# Nanobody design against a bZIP domain-containing protein

The target was a bZIP domain-containing protein from Spermatophyta.

Target sequence: MMFSRLFGRPKEEANPISTLDKLNETLEMLEKKEKVLQKKIQAEVEKARDFTRAKNKKAAIQCLKRKRLYEVQIEQLGNYQLRIHDQMIMLEGAKATTETVAALRTGS

Starting nanobody (numbered sequentially, not by an antibody scheme): EVQLVESGGGLVQTGDSLRLSCAASGSTSGILVMAWFRQAPGKQRELVARVSRNGDTKYADFAKVRFTISRDTAKQTVYLQMSSLRPEDTAVYYCAVFKGRYPYWGQGTQVTVSS

Predicted starting complex, target first:
């Protein structure tokens, strides 16, 4: 299954350091979204426990269904994070070349 | 703050195998990707292989058949099993960890393959 491309096609840039900064900003945003989803999962777990203690099995089951939907979203975020890191890995070679050229220009 | 220590390099003959290890220490929570790069004399550093925390792997074309990357998440350690080594595999092999804006690098371990 092909997931939606959240970032579109990134520009090819001559300055990989600027591209790496943008990729890192996106990675930080995805990490923040993951933390929010983790908090929502914990809240559903606590509500499910409360409903179970109150012998309301129907409400407890709904909490666990929402928990699972959040877990699916976390899996999708993990896939996007990996693709971002793969792009950062590719840019390490280009970054080394660009840093060499930039160092020669700024070292003048 | 992540510190990386590679080991397992050495001098071997064509056709031999080596296993490289890299242990991560320090603030290791949140490490998504661990990788091996190599740099031969006079060449740019290049990816060998990387592995995600879920076990997904990718390899450079030269490594696909002869090298295997693996990860022990409990020990925060990444391995590179190299087989059928050739003189062109001679390089310093670097461990890298992707956690934030820039990768953390190890000191490197020398692999030398004699004919």
């Amino acid at each position: 299954m092909m997931f939606s491309r959240l970032f579109g096609r990134p520009k090819e840039e001559a300055n990989p350091i600027s591209t790496l900064d943008k990729l890192n900003e996106t990675l930080e945003m995805l990490e923040k979204k993951e933390k929010v989803l983790q908090k929502k999962i914990q809240a559903e777990v606590e509500k499910a426990r409360d409903f179970t203690r109150a012998k309301n099995k129907k409400a407890a089951i709904q909490c666990l269904k929402r928990k699972r939907l959040y877990e699916v979203q976390i899996e999708q975020l993990g896939n996007y994070q990996l693709r971002i890191h793969d792009q950062m890995i590719m840019l390490e070679g280009a970054k080394a070349t660009t840093e060499t050229v930039a160092a020669l220009r700024t070292g003048s | 703050e992540v510190q990386l220590v590679e080991s397992g390099g050495g001098l071997v003959q064509t056709g031999d195998s080596l296993r490289l290890s890299c242990a991560a220490s320090g603030s290791t929570s949140g490490i998504l990707v661990m990788a091996w790069f190599r740099q031969a004399p006079g060449k740019q550093r290049e990816l060998v292989a990387r592995v995600s925390r879920n076990g997904d792997t990718k390899y450079a074309d030269f490594a696909k058949v002869r090298f295997t990357i693996s990860r022990d998440t409990a020990k925060q350690t990444v391995y590179l099993q190299m087989s059928s080594l050739r003189p062109e595999d001679t390089a310093v092999y670097y461990c890298a960890v992707f956690k934030g804006r820039y990768p953390y690098w190890g000191q490197g371990t020398q692999v030398t393959v004699s004919s």

Every structure and effect reported here came from a computer model's assessment of the interface, not from measurement.

## Round 1: T57I

The first change replaced the binder's T57, in CDR2, with isoleucine. The threonine had no consistent contact with the target.

Predicted affinity was essentially unchanged, and the starting design remained the running best. I57 did not engage the target either, so the added hydrophobic surface probably had nothing to rest against.

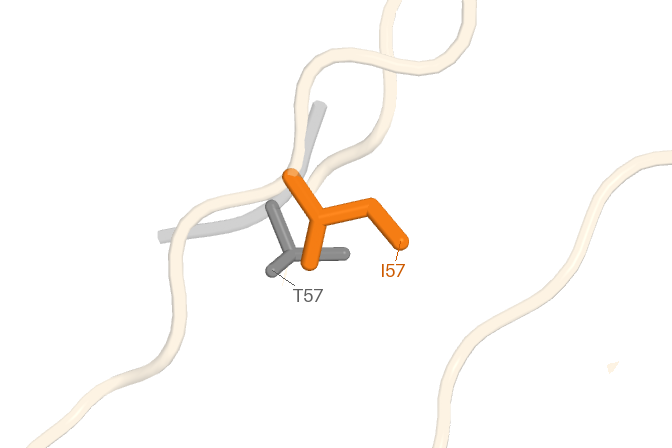
Close-up of T57I, with the old side chain in gray and the new one in orange; target residues, blue in the close-ups, are too distant to be drawn here. In every panel, a dashed line is a polar contact in that particular model; only those that persist from model to model count as bonds in the text.

## Round 2: F98G

The binder's F98, in CDR3, lay against target H85 and I89. It was changed to glycine, which has no side chain.

The design ranked lower, and F98 was kept. The model could not place this variant on the target with confidence, so there were no new contacts to interpret. Loss of the ring's packing was a likely cause, although glycine may also have loosened the loop.

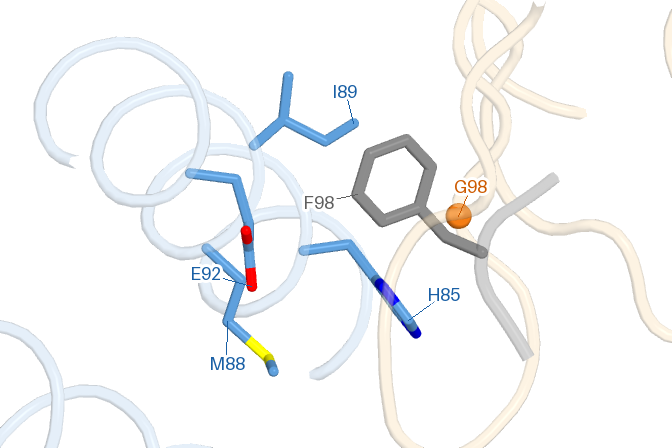
F98G with target H85, M88, I89 and E92.

## Round 3: Y102L

Leucine replaced the binder's Y102, a CDR3 residue that only grazed target D21 and K95.

The predicted effect was neutral, and tyrosine stayed. L102 made similarly marginal contact, with target N24. In this pose, neither side chain seemed to reach far enough into the interface to matter.

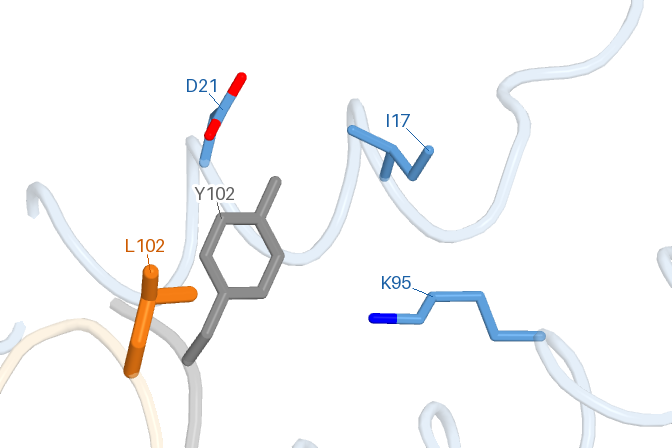
Y102L with target I17, D21 and K95.

## Round 4: V33H

The binder's V33, in CDR1, rested on target H85. It was changed to the larger, polar histidine.

The variant ranked about level with the running best and was not carried forward. H33 lay against target L82 and H85 and formed hydrogen bonds to D86 and the backbone of L82. Elsewhere, binder R101 gained contact with target E28. The new contacts brought no net benefit, perhaps because the hydrogen bonds only repaid the cost of stripping water from a polar ring.

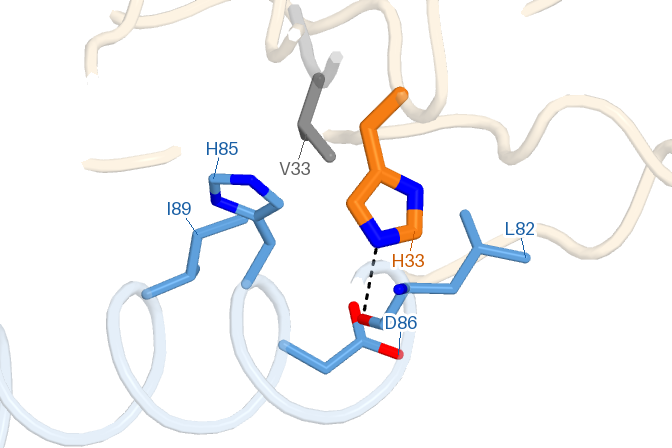
V33H with target L82, H85, D86 and I89.

## Round 5: V33I

The binder's V33, in contact with target H85, was next changed to isoleucine, which is also branched and nonpolar but one carbon larger.

Predicted affinity rose, and the V33I design became the running best. I33 spanned target L82, H85 and I89, and the nanobody shifted its pose. Binder R53 came against target G78, the backbone of binder G100 formed a hydrogen bond to target H85, and binder R101 traded contact with target N24 for L27. Binder L32 lost its contact with target H85.

The longer aliphatic side chain probably suited the hydrophobic surface formed by L82 and I89, two turns apart on a target helix. Some of the gain may also have come through the repositioned loops.

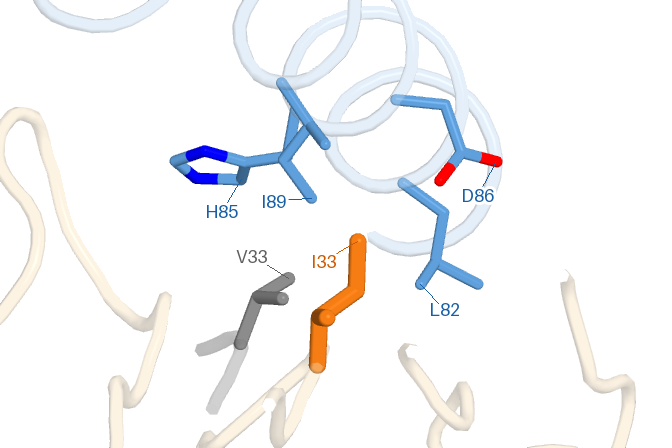
V33I with target L82, H85, D86 and I89.

## Round 6: R101L

In the running best, the binder's CDR3 residue R101 lay along target L27 and E28 and formed a salt bridge with E28. It was changed to leucine.

The modelled interaction got weaker, so arginine was retained. No reliable pose emerged for the variant. Leucine could in principle pack against target L27, but it cannot pair with a glutamate, which suggested that arginine's charge or reach mattered here.

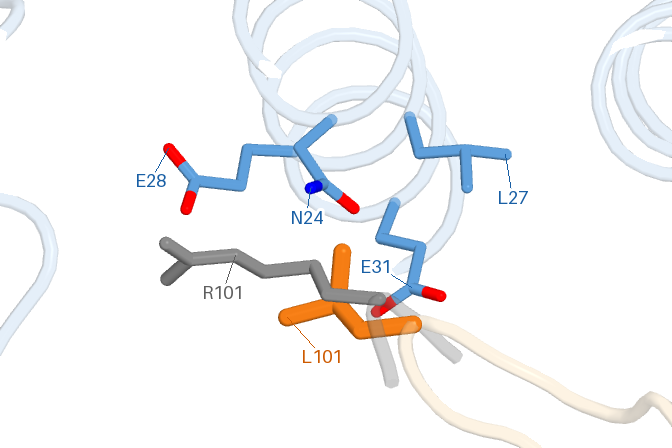
R101L with target N24, L27, E28 and E31.

## Round 7: L32E

Glutamate replaced the binder's L32, a CDR1 residue that touched target Q81 and L82.

The predicted effect was negative, and the change was dropped. E32 sat against target H85 in a shifted pose. Binder R53 gained a salt bridge with target E34, and binder D56 met target L82. However, contacts that had arrived with V33I disappeared: binder R53 with target G78, binder G100 with target H85, and binder R101 with target L27. A carboxylate was probably a poor neighbor for the nonpolar target L82, and the new salt bridge did not appear to compensate for the rearrangement.

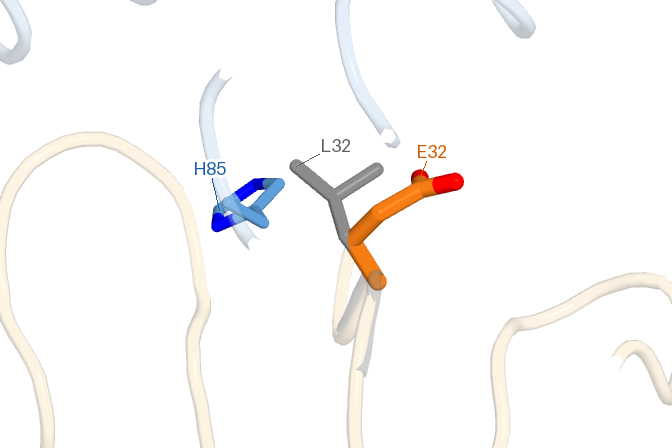
L32E with target H85, showing the old binder superimposed on the new pose.

## Round 8: G100F

The binder's G100, in CDR3, formed a hydrogen bond to target H85 through its backbone. It was changed to phenylalanine.

Predicted affinity fell, leaving the V33I design as the running best. The variant's placement was too uncertain for contacts to be assigned. A bulky ring may have crowded this part of the loop or disfavored the backbone shape needed for the hydrogen bond.

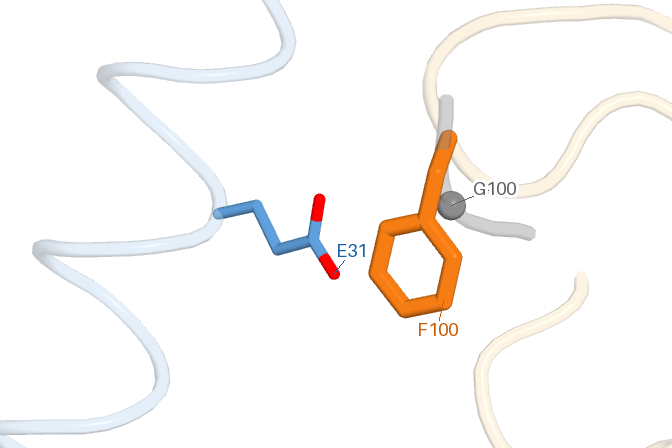
G100F with target E31.

## Round 9: P103R

Arginine replaced the binder's P103, in CDR3. The proline had touched target E92 in the starting design but had no stable target contact in the running best.

The design ranked higher, making V33I/P103R the running best. R103 formed a salt bridge with target E92, and binder R101 gained one with target E31. Some packing was lost, as binder L32 left target L82 and binder I33 left target H85 and I89. Pairing long, positive side chains with the target's glutamates apparently outweighed those losses.

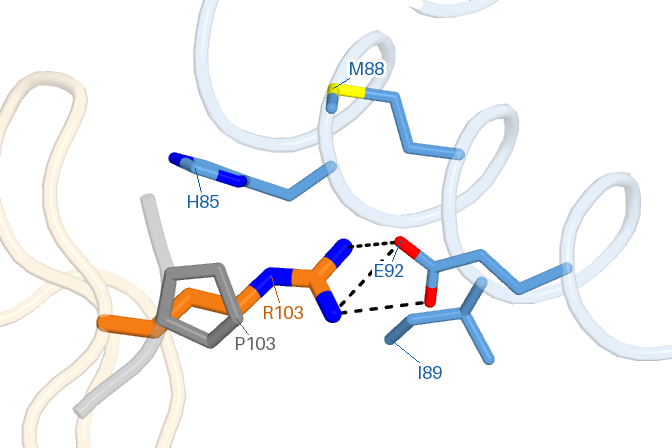
P103R with target H85, M88, I89 and E92.

## Round 10: F98G

The binder's F98 was again changed to glycine, this time in the V33I/P103R design. Its ring still rested on target H85 and I89.

Predicted affinity fell sharply, and the running best was retained. G98 had no lasting contact with the target, and the pose moved. Binder I33 lost target L82, while the binder's framework residues F37 and Q44 lost target I89 and A96, respectively. In exchange, binder L32 and I33 touched target L82 and H85, respectively, and binder K99 formed a salt bridge with target E34.

The spread of these effects suggested that the ring helped to seat the whole nanobody, a role that the earlier gains could not replace.

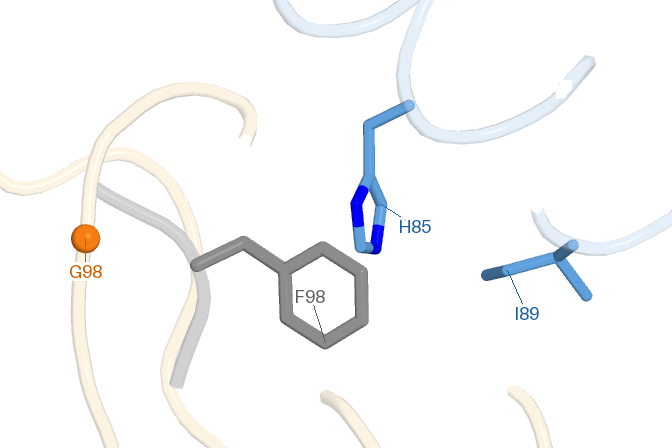
F98G with target H85 and I89.

## Round 11: G100S

The binder's G100, whose backbone bonded to target H85, was changed to the small, polar serine.

The modelled interaction got stronger, and V33I/G100S/P103R became the running best. S100 kept the backbone hydrogen bond. The new contacts appeared two residues along, where binder Y102 now lay against target E31 and formed a hydrogen bond with it. Serine may have steadied the loop in a shape that presented the tyrosine, while being small enough to fit where phenylalanine apparently had not.

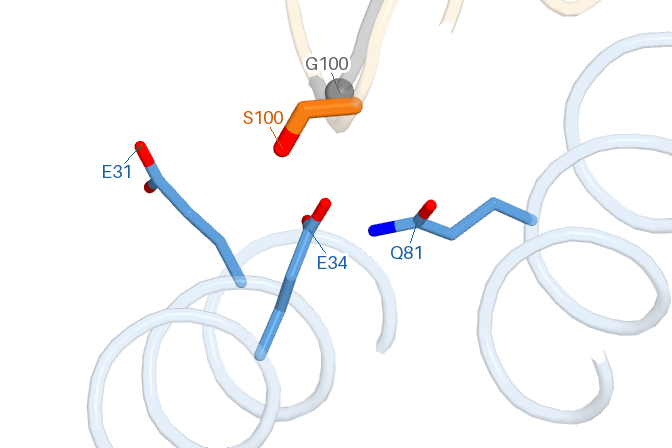
G100S with target E31, E34 and Q81.

## Round 12: Y102M

Methionine replaced the binder's Y102, which now met target E31 through both packing and a hydrogen bond.

The variant ranked lower and was set aside. M102 found no consistent partner on the target. Binder R101 also lost its salt bridge with target E28, and binder K58 stopped packing against target D86.

Methionine has neither a ring nor a hydroxyl, which probably explained its failure to engage target E31. Replacing this tyrosine had been neutral in round 3, when it hardly reached the target. The substitutes differed, but the contrast suggested that a position's importance can change as its loop settles.

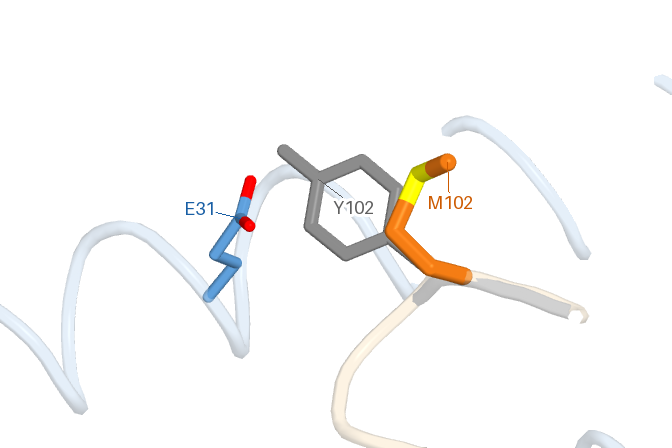
Y102M with target E31.

## Round 13: S52D

The binder's S52, in CDR2, sat against target L82. It was changed to aspartate, adding a negative charge.

Predicted affinity held about steady, and serine was kept. D52 touched target L82 as serine had. Both short side chains seemed able to supply this contact, and the new charge found no partner on the target.

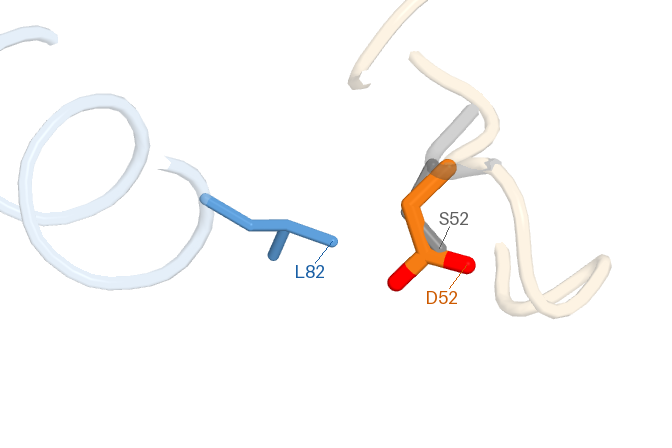
S52D with target L82.

## Round 14: F98Y

Tyrosine replaced the binder's F98, adding a hydroxyl to the ring that covered target H85 and I89.

The ranking stayed about the same, so F98 remained in the running best. Y98 preserved both contacts, although binder K58 no longer packed against target D86. Together with the glycine results, this pointed to the ring as the useful feature, with the hydroxyl merely tolerated.

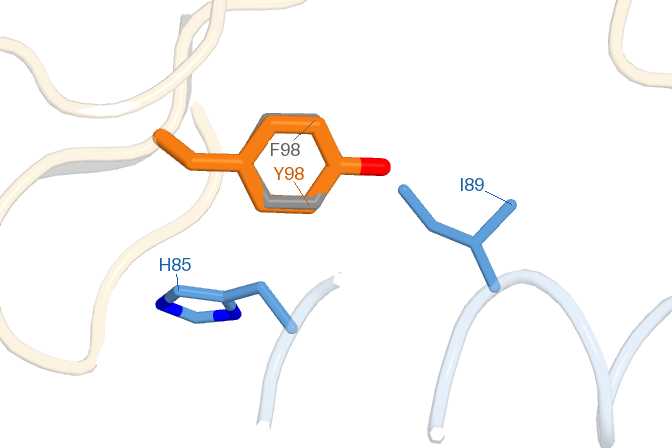
F98Y with target H85 and I89.

## Round 15: R103H

The binder's R103, which formed a salt bridge with target E92, was changed to histidine.

The predicted effect was negative, and arginine stayed. H103 formed a hydrogen bond to target H85 in place of the salt bridge. Being shorter and mostly uncharged at neutral pH, histidine was probably a poorer partner for target E92. Binder K58 also lost its packing against target D86, but the same loss had carried no evident cost in round 14.

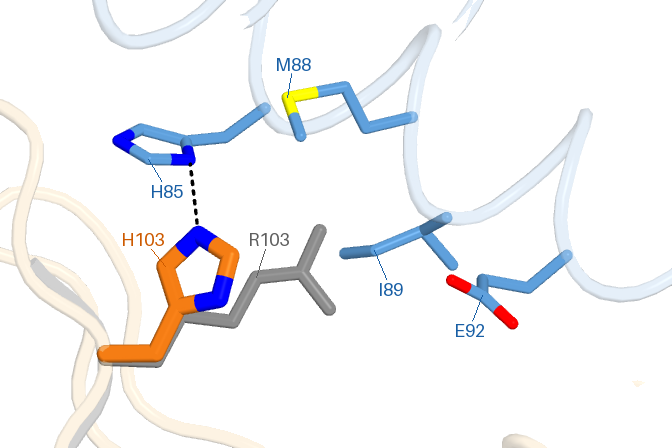
R103H with target H85, M88, I89 and E92.

## Round 16: S100H

Histidine replaced the binder's S100, whose contact with the target was the backbone hydrogen bond to H85.

The modelled interaction weakened, and serine was retained. H100 kept the backbone bond and leaned on target E31, while binder Y102 lost both its packing and its hydrogen bond there. The larger side chain appeared to displace the tyrosine from a more useful interaction. This fitted the phenylalanine result, since both rings tried at position 100 were unfavorable.

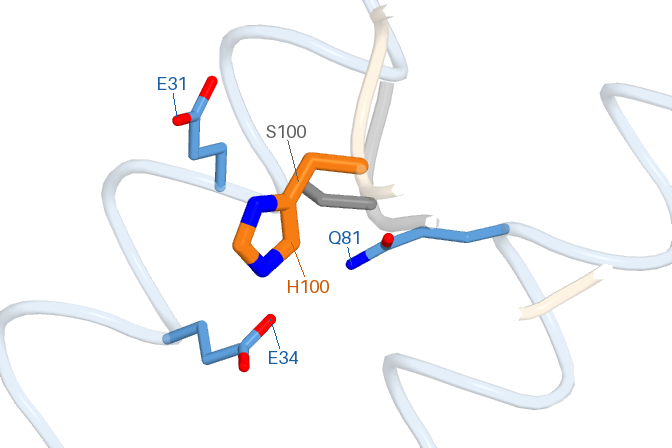
S100H with target E31, E34 and Q81.

## Final design

The best design overall was V33I/G100S/P103R. It ranked far higher than the starting nanobody, and its interface was predicted with confidence.

Final sequence: EVQLVESGGGLVQTGDSLRLSCAASGSTSGILIMAWFRQAPGKQRELVARVSRNGDTKYADFAKVRFTISRDTAKQTVYLQMSSLRPEDTAVYYCAVFKSRYRYWGQGTQVTVSS

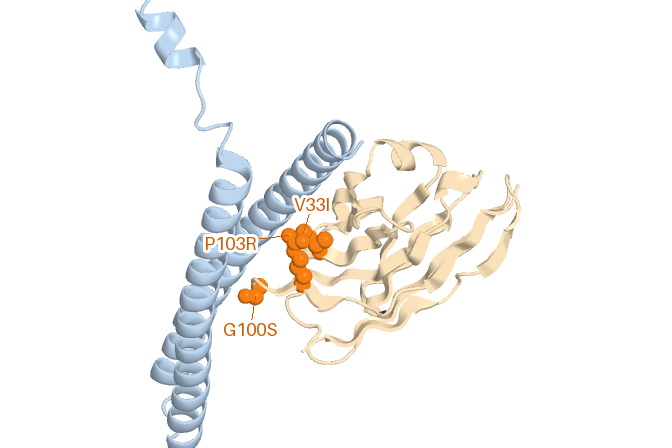
The whole final complex, with the target in pale blue, the binder in pale orange and the side chains that differ from the start as orange spheres.

## What the predictions favored for this target

The predictions favored nonpolar packing along the target helix that carries L82, H85 and I89. An aromatic ring at binder position 98, either phenylalanine or tyrosine, covered target H85 and I89, with binder framework residues F37 and L47 also meeting I89. Isoleucine was the best residue tried at binder position 33, where it ended up against target L82. Leucine was preferred to glutamate at binder position 32, which finished beside target G78 and Q81.

Around that core, the predictions favored positive side chains facing the target's acidic residues. Binder R101 paired with target E28 and E31, and binder R103 with target E92. Binder R50 and K58 formed salt bridges with target D86, and binder R53 formed hydrogen bonds to target N79 and the E75 backbone, although no round tested those three positions. Within CDR3, the preferred arrangement had a small serine at 100, with its backbone bonded to target H85, and tyrosine at 102 engaging target E31.

The binder changes to avoid, as modelled, were removing the ring at 98, placing a bulky ring at 100, introducing glutamate at 32, giving up the arginine at 101 or 103, and replacing Y102 once it had reached the target. The changes tried at binder positions 52 and 57 made little predicted difference.